# Reading a nanobody interface, mutant by mutant

The target is a gluconate 2-dehydrogenase subunit 3-like protein from the Terrabacteria group.

Target sequence: MALTDAQRAQLGAIADQLIPAGGGMPSASEAGVAGQYLDEVLTSLPDLGPALETALAAVDGLEPDAALAVLREDPAAWGVLTAVVPGAYFMNPAIRAAIGYPGLERRPIDASAEPDYLQDGLLDSVIARGPVFRPTPTD

Starting nanobody, numbered sequentially along the chain: EVQLVESGGGLVQTGGSLRLSCTASGSIFRFLYMGWYRQVPGTQYELVAGIYSLGETKYEDSVKGRFTISRDNAKNTLYLQMNSLKPEDTGMYYCAGIRLRNRRRSWGQGTQVTVSS

Folding the sequences together gives this model.
């Protein structure tokens, strides 16, 4: 694993599109997803290192939202990104503590009394940037 | 936002097996963590089995060796293989996950497992 400082910065910016700051929680980059917790993930699963480097090379120089759009369409790149980014985020002990992780859980009465709302393109519609359920080819 | 739909529950005799499924709308990678829960008296839910985004699993002690959690990313589906079922495994089983983007927990509607003596 040999990500450059530039690749780590780009990964952090891309990861922040997946996990933005909000609700009192840090963004992916603020939580160390491109830093020490990336290193822990890649030490544990070293095959992810070359795959991640290949994905980042393919989007070198793109703005984060454009880079994410390209990576989303490549199954191998998307697979490594969506393993590494959530994995590294959860390695952070402060994140684990804030989420209340796992064991005996109390299901909130409001959540248990209502059905989950219809999923609507989770990342896209929550970002409030475009149509919810389909990528628009020209949007 | 994300809809989780459980299936595979039913009535089975002691010693039997069931396979629970949970299908997520959208990519299953949208969760930091997913798991199967069953209701504990007093409206609490206990984790039965959980799986992290990188594949690490955790099991309640009473189900270790009998239940296996797995996922199929291509089908956006989480599974619980339940073997050697006992009457004390009877209950409503829920799929739940901690959503990636807002870090909030989503719950399915549940599937009933009933194990007869």
């Amino acid at each position: 694993m040999a990500l450059t400082d530039a690749q780590r910065a780009q990964l952090g910016a891309i990861a922040d599109q997946l996990i933005p700051a909000g609700g009192g929680m840090p963004s992916a980059s603020e939580a160390g997803v491109a830093g020490q917790y990336l290193d822990e993930v890649l030490t544990s699963l070293p095959d992810l290192g070359p795959a991640l480097e290949t994905a980042l090379a393919a989007v070198d120089g793109l703005e984060p939202d454009a880079a994410l759009a390209v990576l989303r369409e490549d199954p191998a790149a998307w697979g490594v990104l969506t393993a590494v980014v959530p994995g590294a985020y959860f390695m952070n002990p402060a994140i684990r503590a804030a989420i209340g992780y796992p064991g005996l859980e109390r299901r909130p009465i409001d959540a248990s009394a209502e059905p989950d709302y219809l999923q609507d393109g989770l990342l896209d519609s929550v970002i409030a940037r475009g149509p919810v359920f389909r990528p628009t080819p020209t949007d | 936002e994300v809809q989780l739909v459980e299936s595979g529950g039913g009535l089975v005799q002691t010693g039997g097996s069931l396979r629970l499924s949970c299908t997520a709308s959208g990519s299953i990678f949208r969760f930091l963590y997913m798991g199967w829960y069953r209701q504990v008296p007093g409206t609490q839910y206990e984790l039965v089995a959980g799986i992290y985004s990188l594949g690490e699993t955790k099991y309640e002690d009473s189900v270790k060796g009998r239940f296996t959690i797995s996922r199929d990313n291509a089908k956006n589906t989480l599974y619980l293989q339940m073997n050697s079922l006992k009457p004390e495994d009877t209950g409503m089983y829920y799929c739940a996950g901690i959503r990636l983007r807002n870090r909030r927990r989503s719950w399915g509607q549940g599937t009933q497992v009933t194990v007869s003596s």

Every structure and binding effect here is computed, not measured.

## 1. L100I+R101L

In the binder's CDR3, Leu100 rests on target Ile19 and Pro86, while Arg101 touches target Pro20 and hydrogen-bonds to the Gln17 backbone. Does L100I+R101L lose affinity for the target?

Yes, predicted affinity falls sharply, and the starting design remains the parent. No reliable complex emerges, so the contacts cannot show which substitution is responsible.

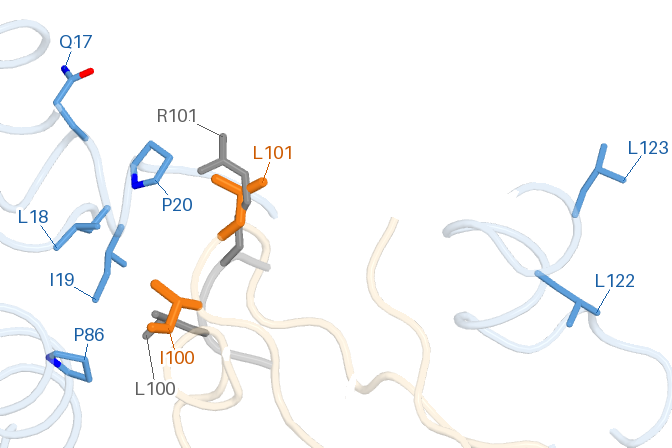
L100I+R101L near target Gln17, Ile19, Pro20 and Pro86, with old side chains gray, new ones orange and target residues blue. In every panel, a dashed line is a polar contact in that particular model; the text counts only contacts that most of the models share.

## 2. F29L+K58E+L100M

Binder Phe29 touches target Thr82, Lys58 grazes target Tyr101, and Leu100 meets target Ile19 and Pro86. Is F29L+K58E+L100M deleterious to binding?

No, it is predicted to be advantageous, and becomes the parent. Leu29 and Met100 keep the old partners, while Glu58 has no lasting contact. The pose shifts, taking binder Tyr33 from target Pro102 to Phe90, and binder Tyr52 from target Tyr101 to Arg96. Flexible methionine may fit its nonpolar patch better, but no substitution can be credited alone.

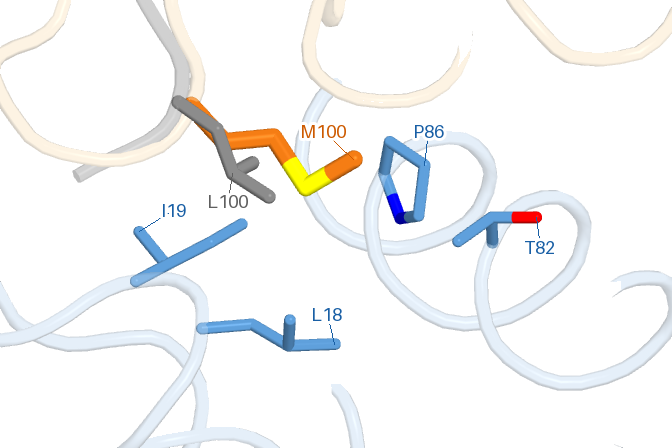
L100M beside target Leu18, Ile19, Thr82 and Pro86.

## 3. L29H+R103V

Binder Leu29 touches target Thr82. Binder Arg103 lies against target Ile19, Met25, Tyr89 and Ile99, and hydrogen-bonds to the Pro20 and Gly22 backbone. Would L29H+R103V be a step backward?

Yes, predicted binding worsens. His29 leaves Thr82, Val103 reaches only target Gly22 and Met25, and binder Ser53 loses its bond to target Gly87 as the pose shifts. Valine probably lacks both the reach and the hydrogen-bond donors that suit this site.

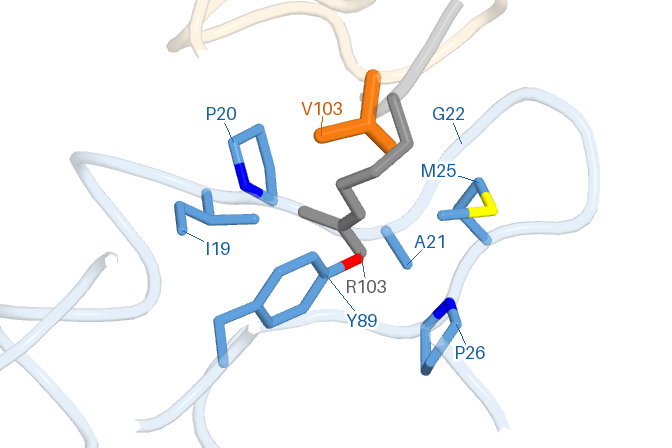
R103V among target Ile19, Pro20, Gly22, Met25 and Tyr89.

## 4. L32Y+S53Q+R104Y

Binder Leu32 covers target Pro86, Tyr89 and Phe90. Ser53 touches target Pro86 and bonds to the Gly87 backbone, while Arg104 bonds to the target's Pro115 backbone and pairs with Asp116. Can you predict how L32Y+S53Q+R104Y affects complex formation?

It is predicted to be strongly disfavoured, with no dependable pose. Larger residues at 32 and 53 may crowd the helix around target Pro86, and tyrosine cannot keep the salt bridge.

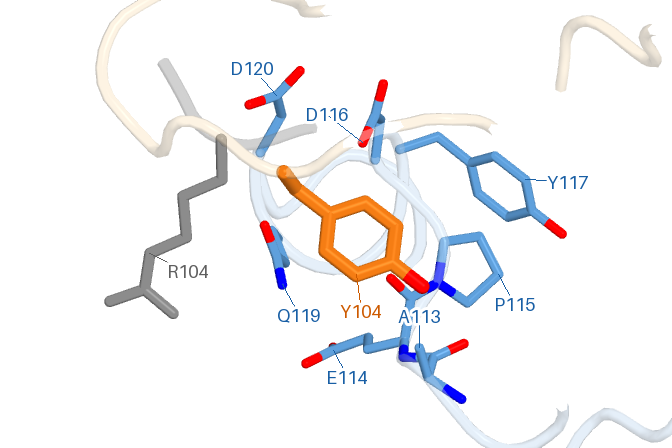
R104Y near target Glu114, Pro115 and Asp116.

## 5. I98V+R103I

Binder Ile98 touches target Ile99, and Arg103 makes its nonpolar contacts and backbone bonds. Does I98V+R103I cost affinity?

Yes, the predicted loss is large. Val98 still reaches Ile99, and Ile103 keeps target Met25, Tyr89 and Ile99, but the backbone bonds vanish. Binder Leu29 and Ser53 also lose contacts in the shifted pose. Nonpolar packing alone seems insufficient at 103.

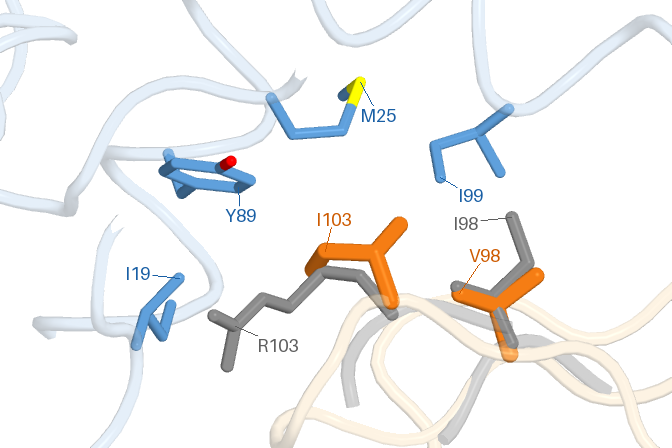
I98V+R103I with target Ile19, Met25, Tyr89 and Ile99, the old binder overlaid on the new pose.

## 6. I98G+R103K

Again binder Ile98 starts against target Ile99, with Arg103 bonded to target Pro20 and Gly22. Is I98G+R103K deleterious?

Yes, severely so in the prediction, and the binder cannot be placed with confidence. Lysine retains the charge but lacks arginine's broad hydrogen-bonding tip, while glycine removes a packing side chain. Either could contribute.

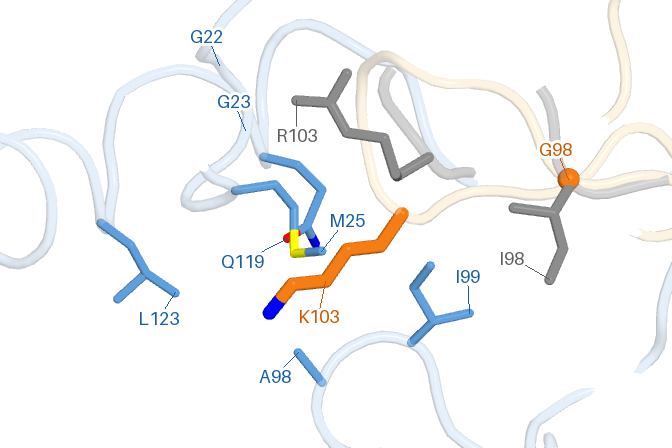
I98G+R103K overlaid on the earlier pose, near target Gly22, Met25 and Ile99.

## 7. I98T+R104H+R105L

Binder Ile98 meets target Ile99, Arg104 engages target Pro115 and Asp116, and Arg105 leans on target Pro102. Would I98T+R104H+R105L set this binder back?

Yes, predicted binding worsens greatly, leaving no trustworthy pose. A polar threonine facing Ile99 and the loss of the Asp116 salt bridge are plausible causes.

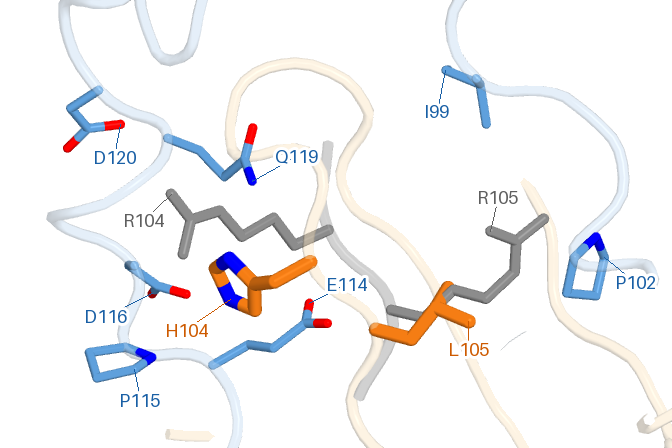
R104H+R105L overlaid on the earlier pose, near target Pro102, Pro115 and Asp116.

## 8. L32Y+L54E+I98L

Binder Leu54 nestles among target Val41, Leu45, Ala83 and Gly87. Leu32 covers target Pro86, Tyr89 and Phe90, and Ile98 meets target Ile99. What do you predict for complex formation with L32Y+L54E+I98L?

It is predicted to be disfavoured. The binder docks differently, with Tyr32 on target Phe90 and Ile99, and neither Glu54 nor Leu98 in stable contact. Burying a carboxylate in Leu54's nonpolar pocket is probably costly.

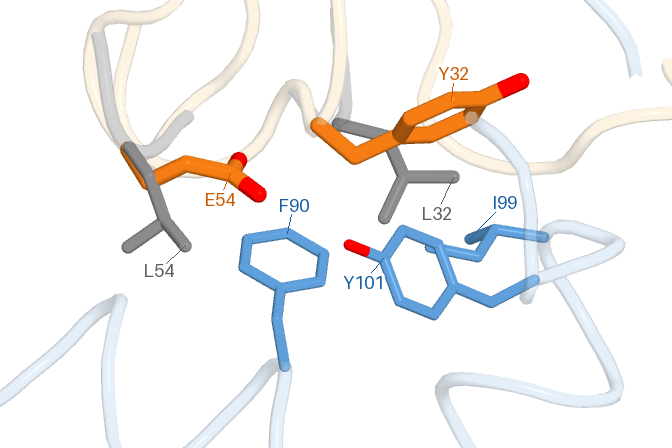
L32Y+L54E with target Phe90, Ile99 and Tyr101, the old binder overlaid on the new pose.

## 9. L32E+R101M

Binder Leu32 sits against the rings of target Pro86, Tyr89 and Phe90, and Arg101 against target Pro20. Does L32E+R101M lose affinity?

Yes, predicted affinity drops steeply, and no convincing complex forms. Glutamate's charge likely suits those rings poorly, although Met101 may share the blame.

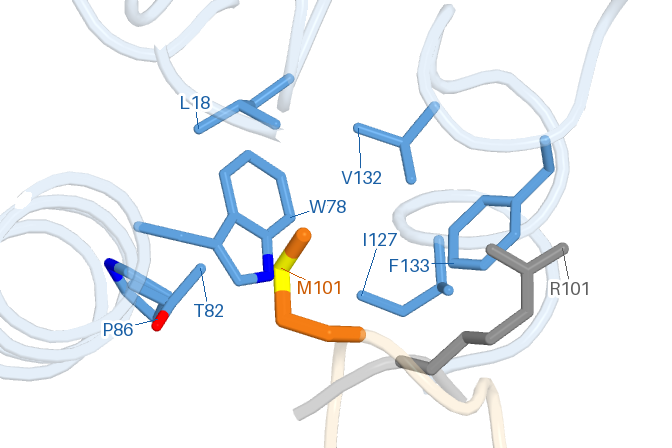
R101M with target Leu18, Trp78, Thr82 and Pro86.

## 10. S53M+L54M

Binder Ser53 touches target Pro86 and bonds to the Gly87 backbone, while Leu54 fills the pocket by target Val41 and Leu45. Is S53M+L54M deleterious to binding?

Yes, it is predicted to be. Met54 keeps leucine's partners, while Met53 touches target Thr82 and Pro86 without the hydrogen bond. The pose shifts, and binder Leu29 leaves Thr82. Trading a small hydroxyl side chain for a long one is the likelier culprit.

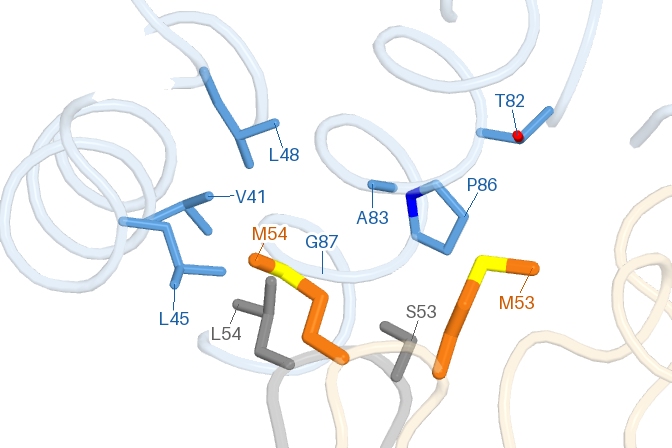
S53M+L54M among target Val41, Leu45, Thr82, Pro86 and Gly87.

## 11. Y52W+L54A+R105N

Binder Tyr52 lies against target Phe90 and Arg96, hydrogen-bonding to the latter. Leu54 occupies its pocket, and Arg105 touches target Pro102. Would Y52W+L54A+R105N be a step backward?

Yes, a long one in predicted binding, and the pose is uncertain. Alanine may leave the pocket underfilled, and tryptophan may be too bulky beside Phe90.

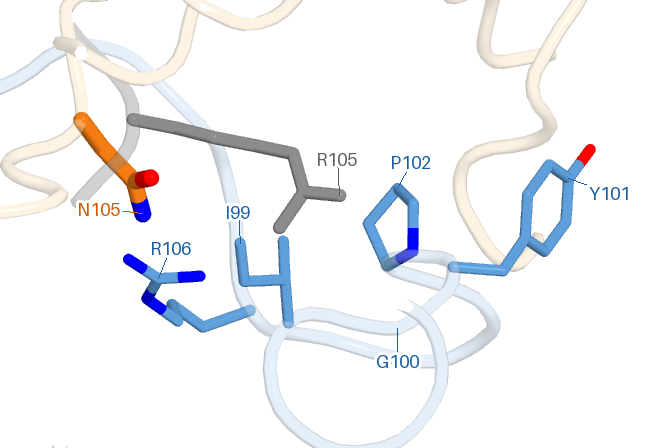
R105N overlaid on the earlier pose, near target Ile99, Tyr101 and Pro102.

## 12. Y52D+S53T

Binder Tyr52 engages target Phe90 and Arg96, while Ser53 engages target Pro86 and Gly87. How do you expect Y52D+S53T to affect complex formation?

It is predicted to be strongly favoured, and this mutant becomes the parent. Thr53 bonds to the target backbone at both Ala83 and Gly87, and presses against Ala83 and Pro86. Asp52 has no consistent partner. As the pose shifts, binder Tyr33 and Glu58 bond to target Tyr101, and binder Tyr45 pairs backbones with target Glu105. Binder Glu56 loses its salt bridge to Arg96, and Arg103 leaves target Ile99.

Threonine plausibly helps by keeping the hydroxyl and adding a methyl group, though removing tyrosine's bulk may also let the loop settle.

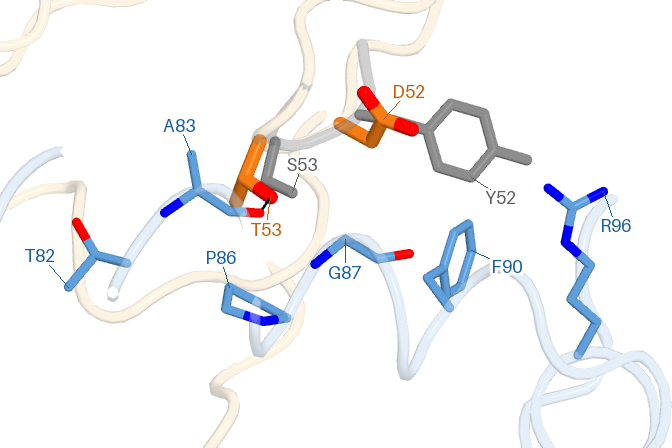
Y52D+S53T beside target Ala83, Pro86, Gly87, Phe90 and Arg96.

## 13. R99F+R104Y

Binder Arg99 and Arg104 only brush target Glu114 in this parent. Does R99F+R104Y give up affinity?

Yes, much predicted affinity is lost, along with any reliable pose. Such faint contacts do not explain this. The arginines might support CDR3's shape or attract the acidic target from a distance.

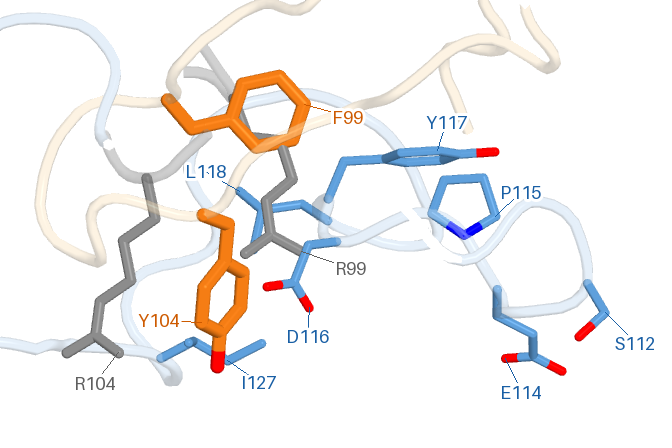
R99F+R104Y near target Glu114, Asp116 and Tyr117.

## 14. Y33F+E58F

Binder Tyr33 and Glu58 both touch and hydrogen-bond to target Tyr101, and Tyr33 also meets target Phe90. Is Y33F+E58F deleterious?

No, it is computed to be advantageous, and both substitutions join the parent. In a shifted pose, Phe33 stays on Phe90, while Phe58 lies against target Phe90 and Arg96. Aromatic packing appears to outweigh the lost hydrogen bonds, perhaps because polar groups must shed water to form them.

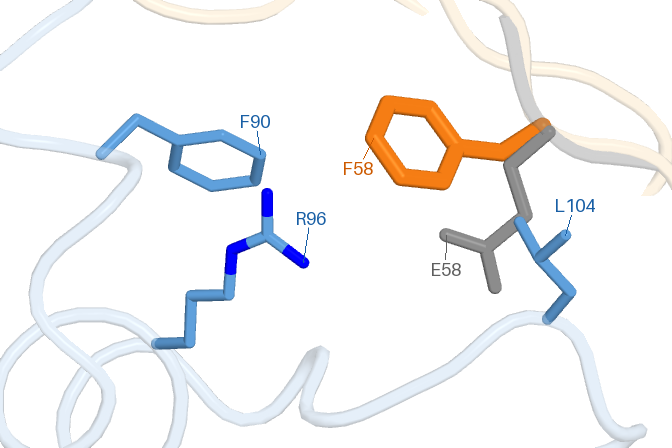
E58F with target Phe90, Arg96 and Leu104, the old binder overlaid on the new pose.

## 15. D52I+F58L

Binder Asp52 now touches target Phe90, and Phe58 covers target Phe90 and Arg96. Would D52I+F58L move the binder backward?

Yes, predicted binding is far worse. Ile52 keeps Phe90, but Leu58 moves to target Tyr101. Binder Glu56 regains its salt bridge to Arg96, yet Thr53 loses both backbone bonds and Leu29 leaves target Thr82. The ring at 58, the aspartate at 52, or both may hold CDR2 in position.

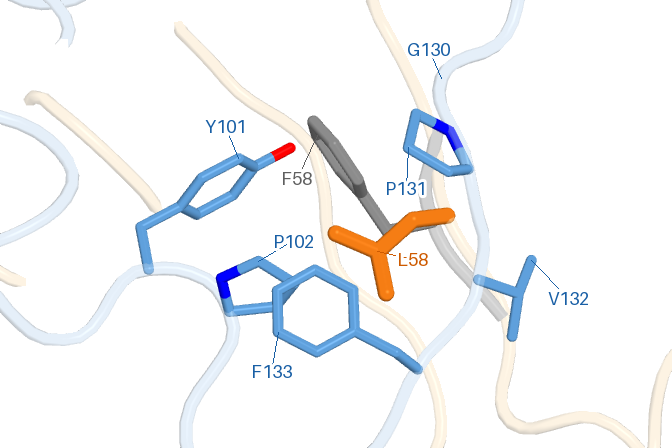
F58L near target Tyr101 and Pro102, the old binder overlaid on the new pose.

## 16. L32K+T53V+R101S

Binder Leu32 covers target Pro86, Tyr89 and Phe90, Thr53 bonds to target Ala83 and Gly87, and Arg101 touches target Pro20. What should L32K+T53V+R101S do to complex formation?

It is predicted to be heavily disfavoured, without a credible pose. Valine has threonine's shape but cannot make its side-chain hydrogen bonds, and lysine brings charge to a nonpolar patch. Both probably hurt.

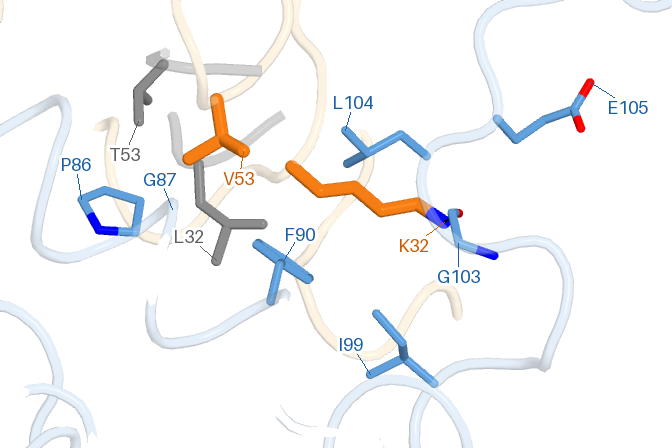
L32K+T53V with target Pro86, Gly87 and Phe90.

## 17. T53N+Y59F+R104V

Binder Thr53 grips the target helix at Ala83, Pro86 and Gly87. Tyr59 skims target Leu104, and Arg104 has no regular partner. Does T53N+Y59F+R104V lose affinity?

Yes, the computed loss is large, and the pose is unresolved. Asparagine's amide may not fit where threonine's hydroxyl does, though the other substitutions could matter too.

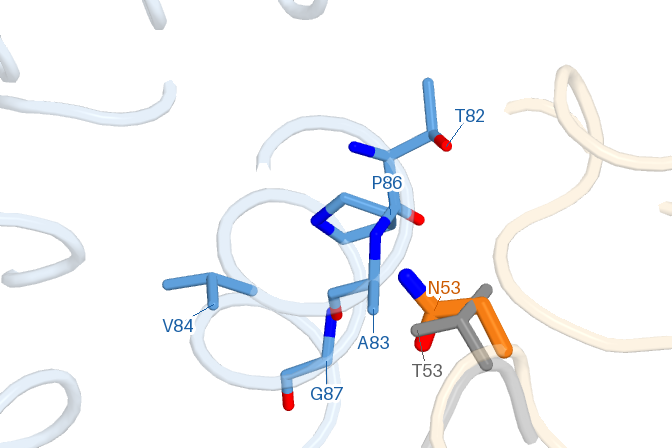
T53N overlaid on the earlier pose, beside target Ala83, Pro86 and Gly87.

## 18. R103L+R104S

Binder Arg103 rests on target Ile19, Met25 and Tyr89 and bonds to the Pro20 and Gly22 backbone, while binder Arg104 lacks a stable contact. Is R103L+R104S deleterious?

Yes, it is predicted to be highly so. Leu103 touches target Met25, Tyr89 and Ile99 in a shifted pose, and Ser104 stays unengaged. The missing backbone bonds probably outweigh a restored salt bridge between binder Glu56 and target Arg96.

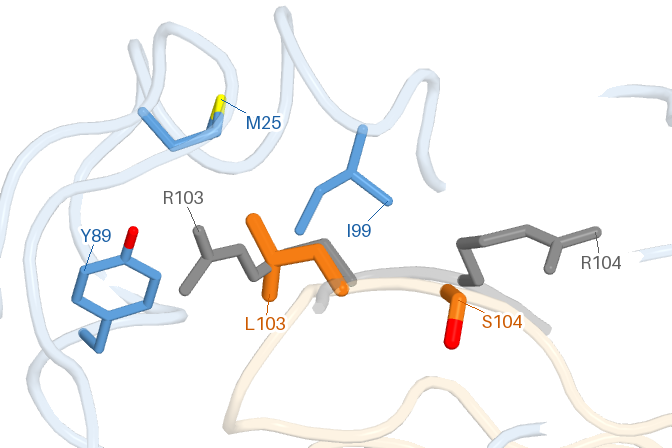
R103L+R104S with target Met25, Tyr89 and Ile99, the old binder overlaid on the new pose.

## What this target wants

The best design is mutant 14, which carries F29L+Y33F+Y52D+S53T+K58F+L100M relative to the start and is predicted to bind far better.

Final sequence: EVQLVESGGGLVQTGGSLRLSCTASGSILRFLFMGWYRQVPGTQYELVAGIDTLGETFYEDSVKGRFTISRDNAKNTLYLQMNSLKPEDTGMYYCAGIRMRNRRRSWGQGTQVTVSS

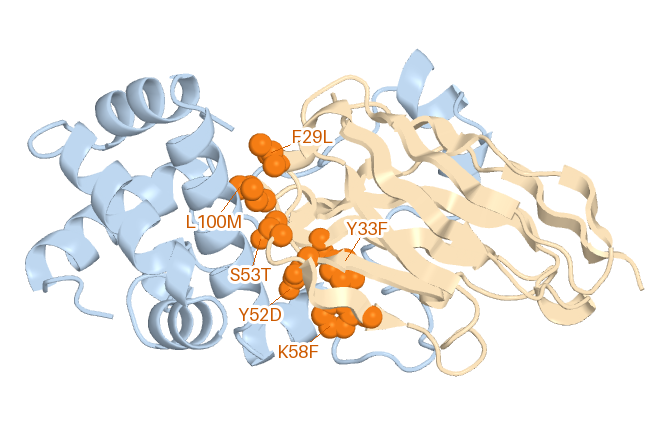
The final complex, with the target pale blue, the binder pale orange and side chains that differ from the start as orange spheres.

The predictions favor nonpolar packing anchored by hydrogen bonds to the target's backbone. Binder position 53 prefers a small hydroxyl side chain, with threonine bonding to target Ala83 and Gly87. Position 103 prefers arginine, which lies against target Ile19, Met25 and Tyr89 while bonding to Pro20 and Gly22.

Around these anchors, the favored binder puts Leu54 by target Val41 and Leu45, Leu32 and Met100 around target Pro86, Leu29 on target Thr82, and Ile98 on target Ile99. The rings of binder Phe33 and Phe58 gather on target Phe90, alongside the compact Asp52.

The predictions argue against charge at binder positions 32 and 54, losing the hydroxyl at 53, and replacing Ile98 or Arg103. Every mutant that removes a CDR3 arginine fares worse, even when that arginine scarcely meets the target. Because the substitutions all come in groups, each preference for a single position remains an inference.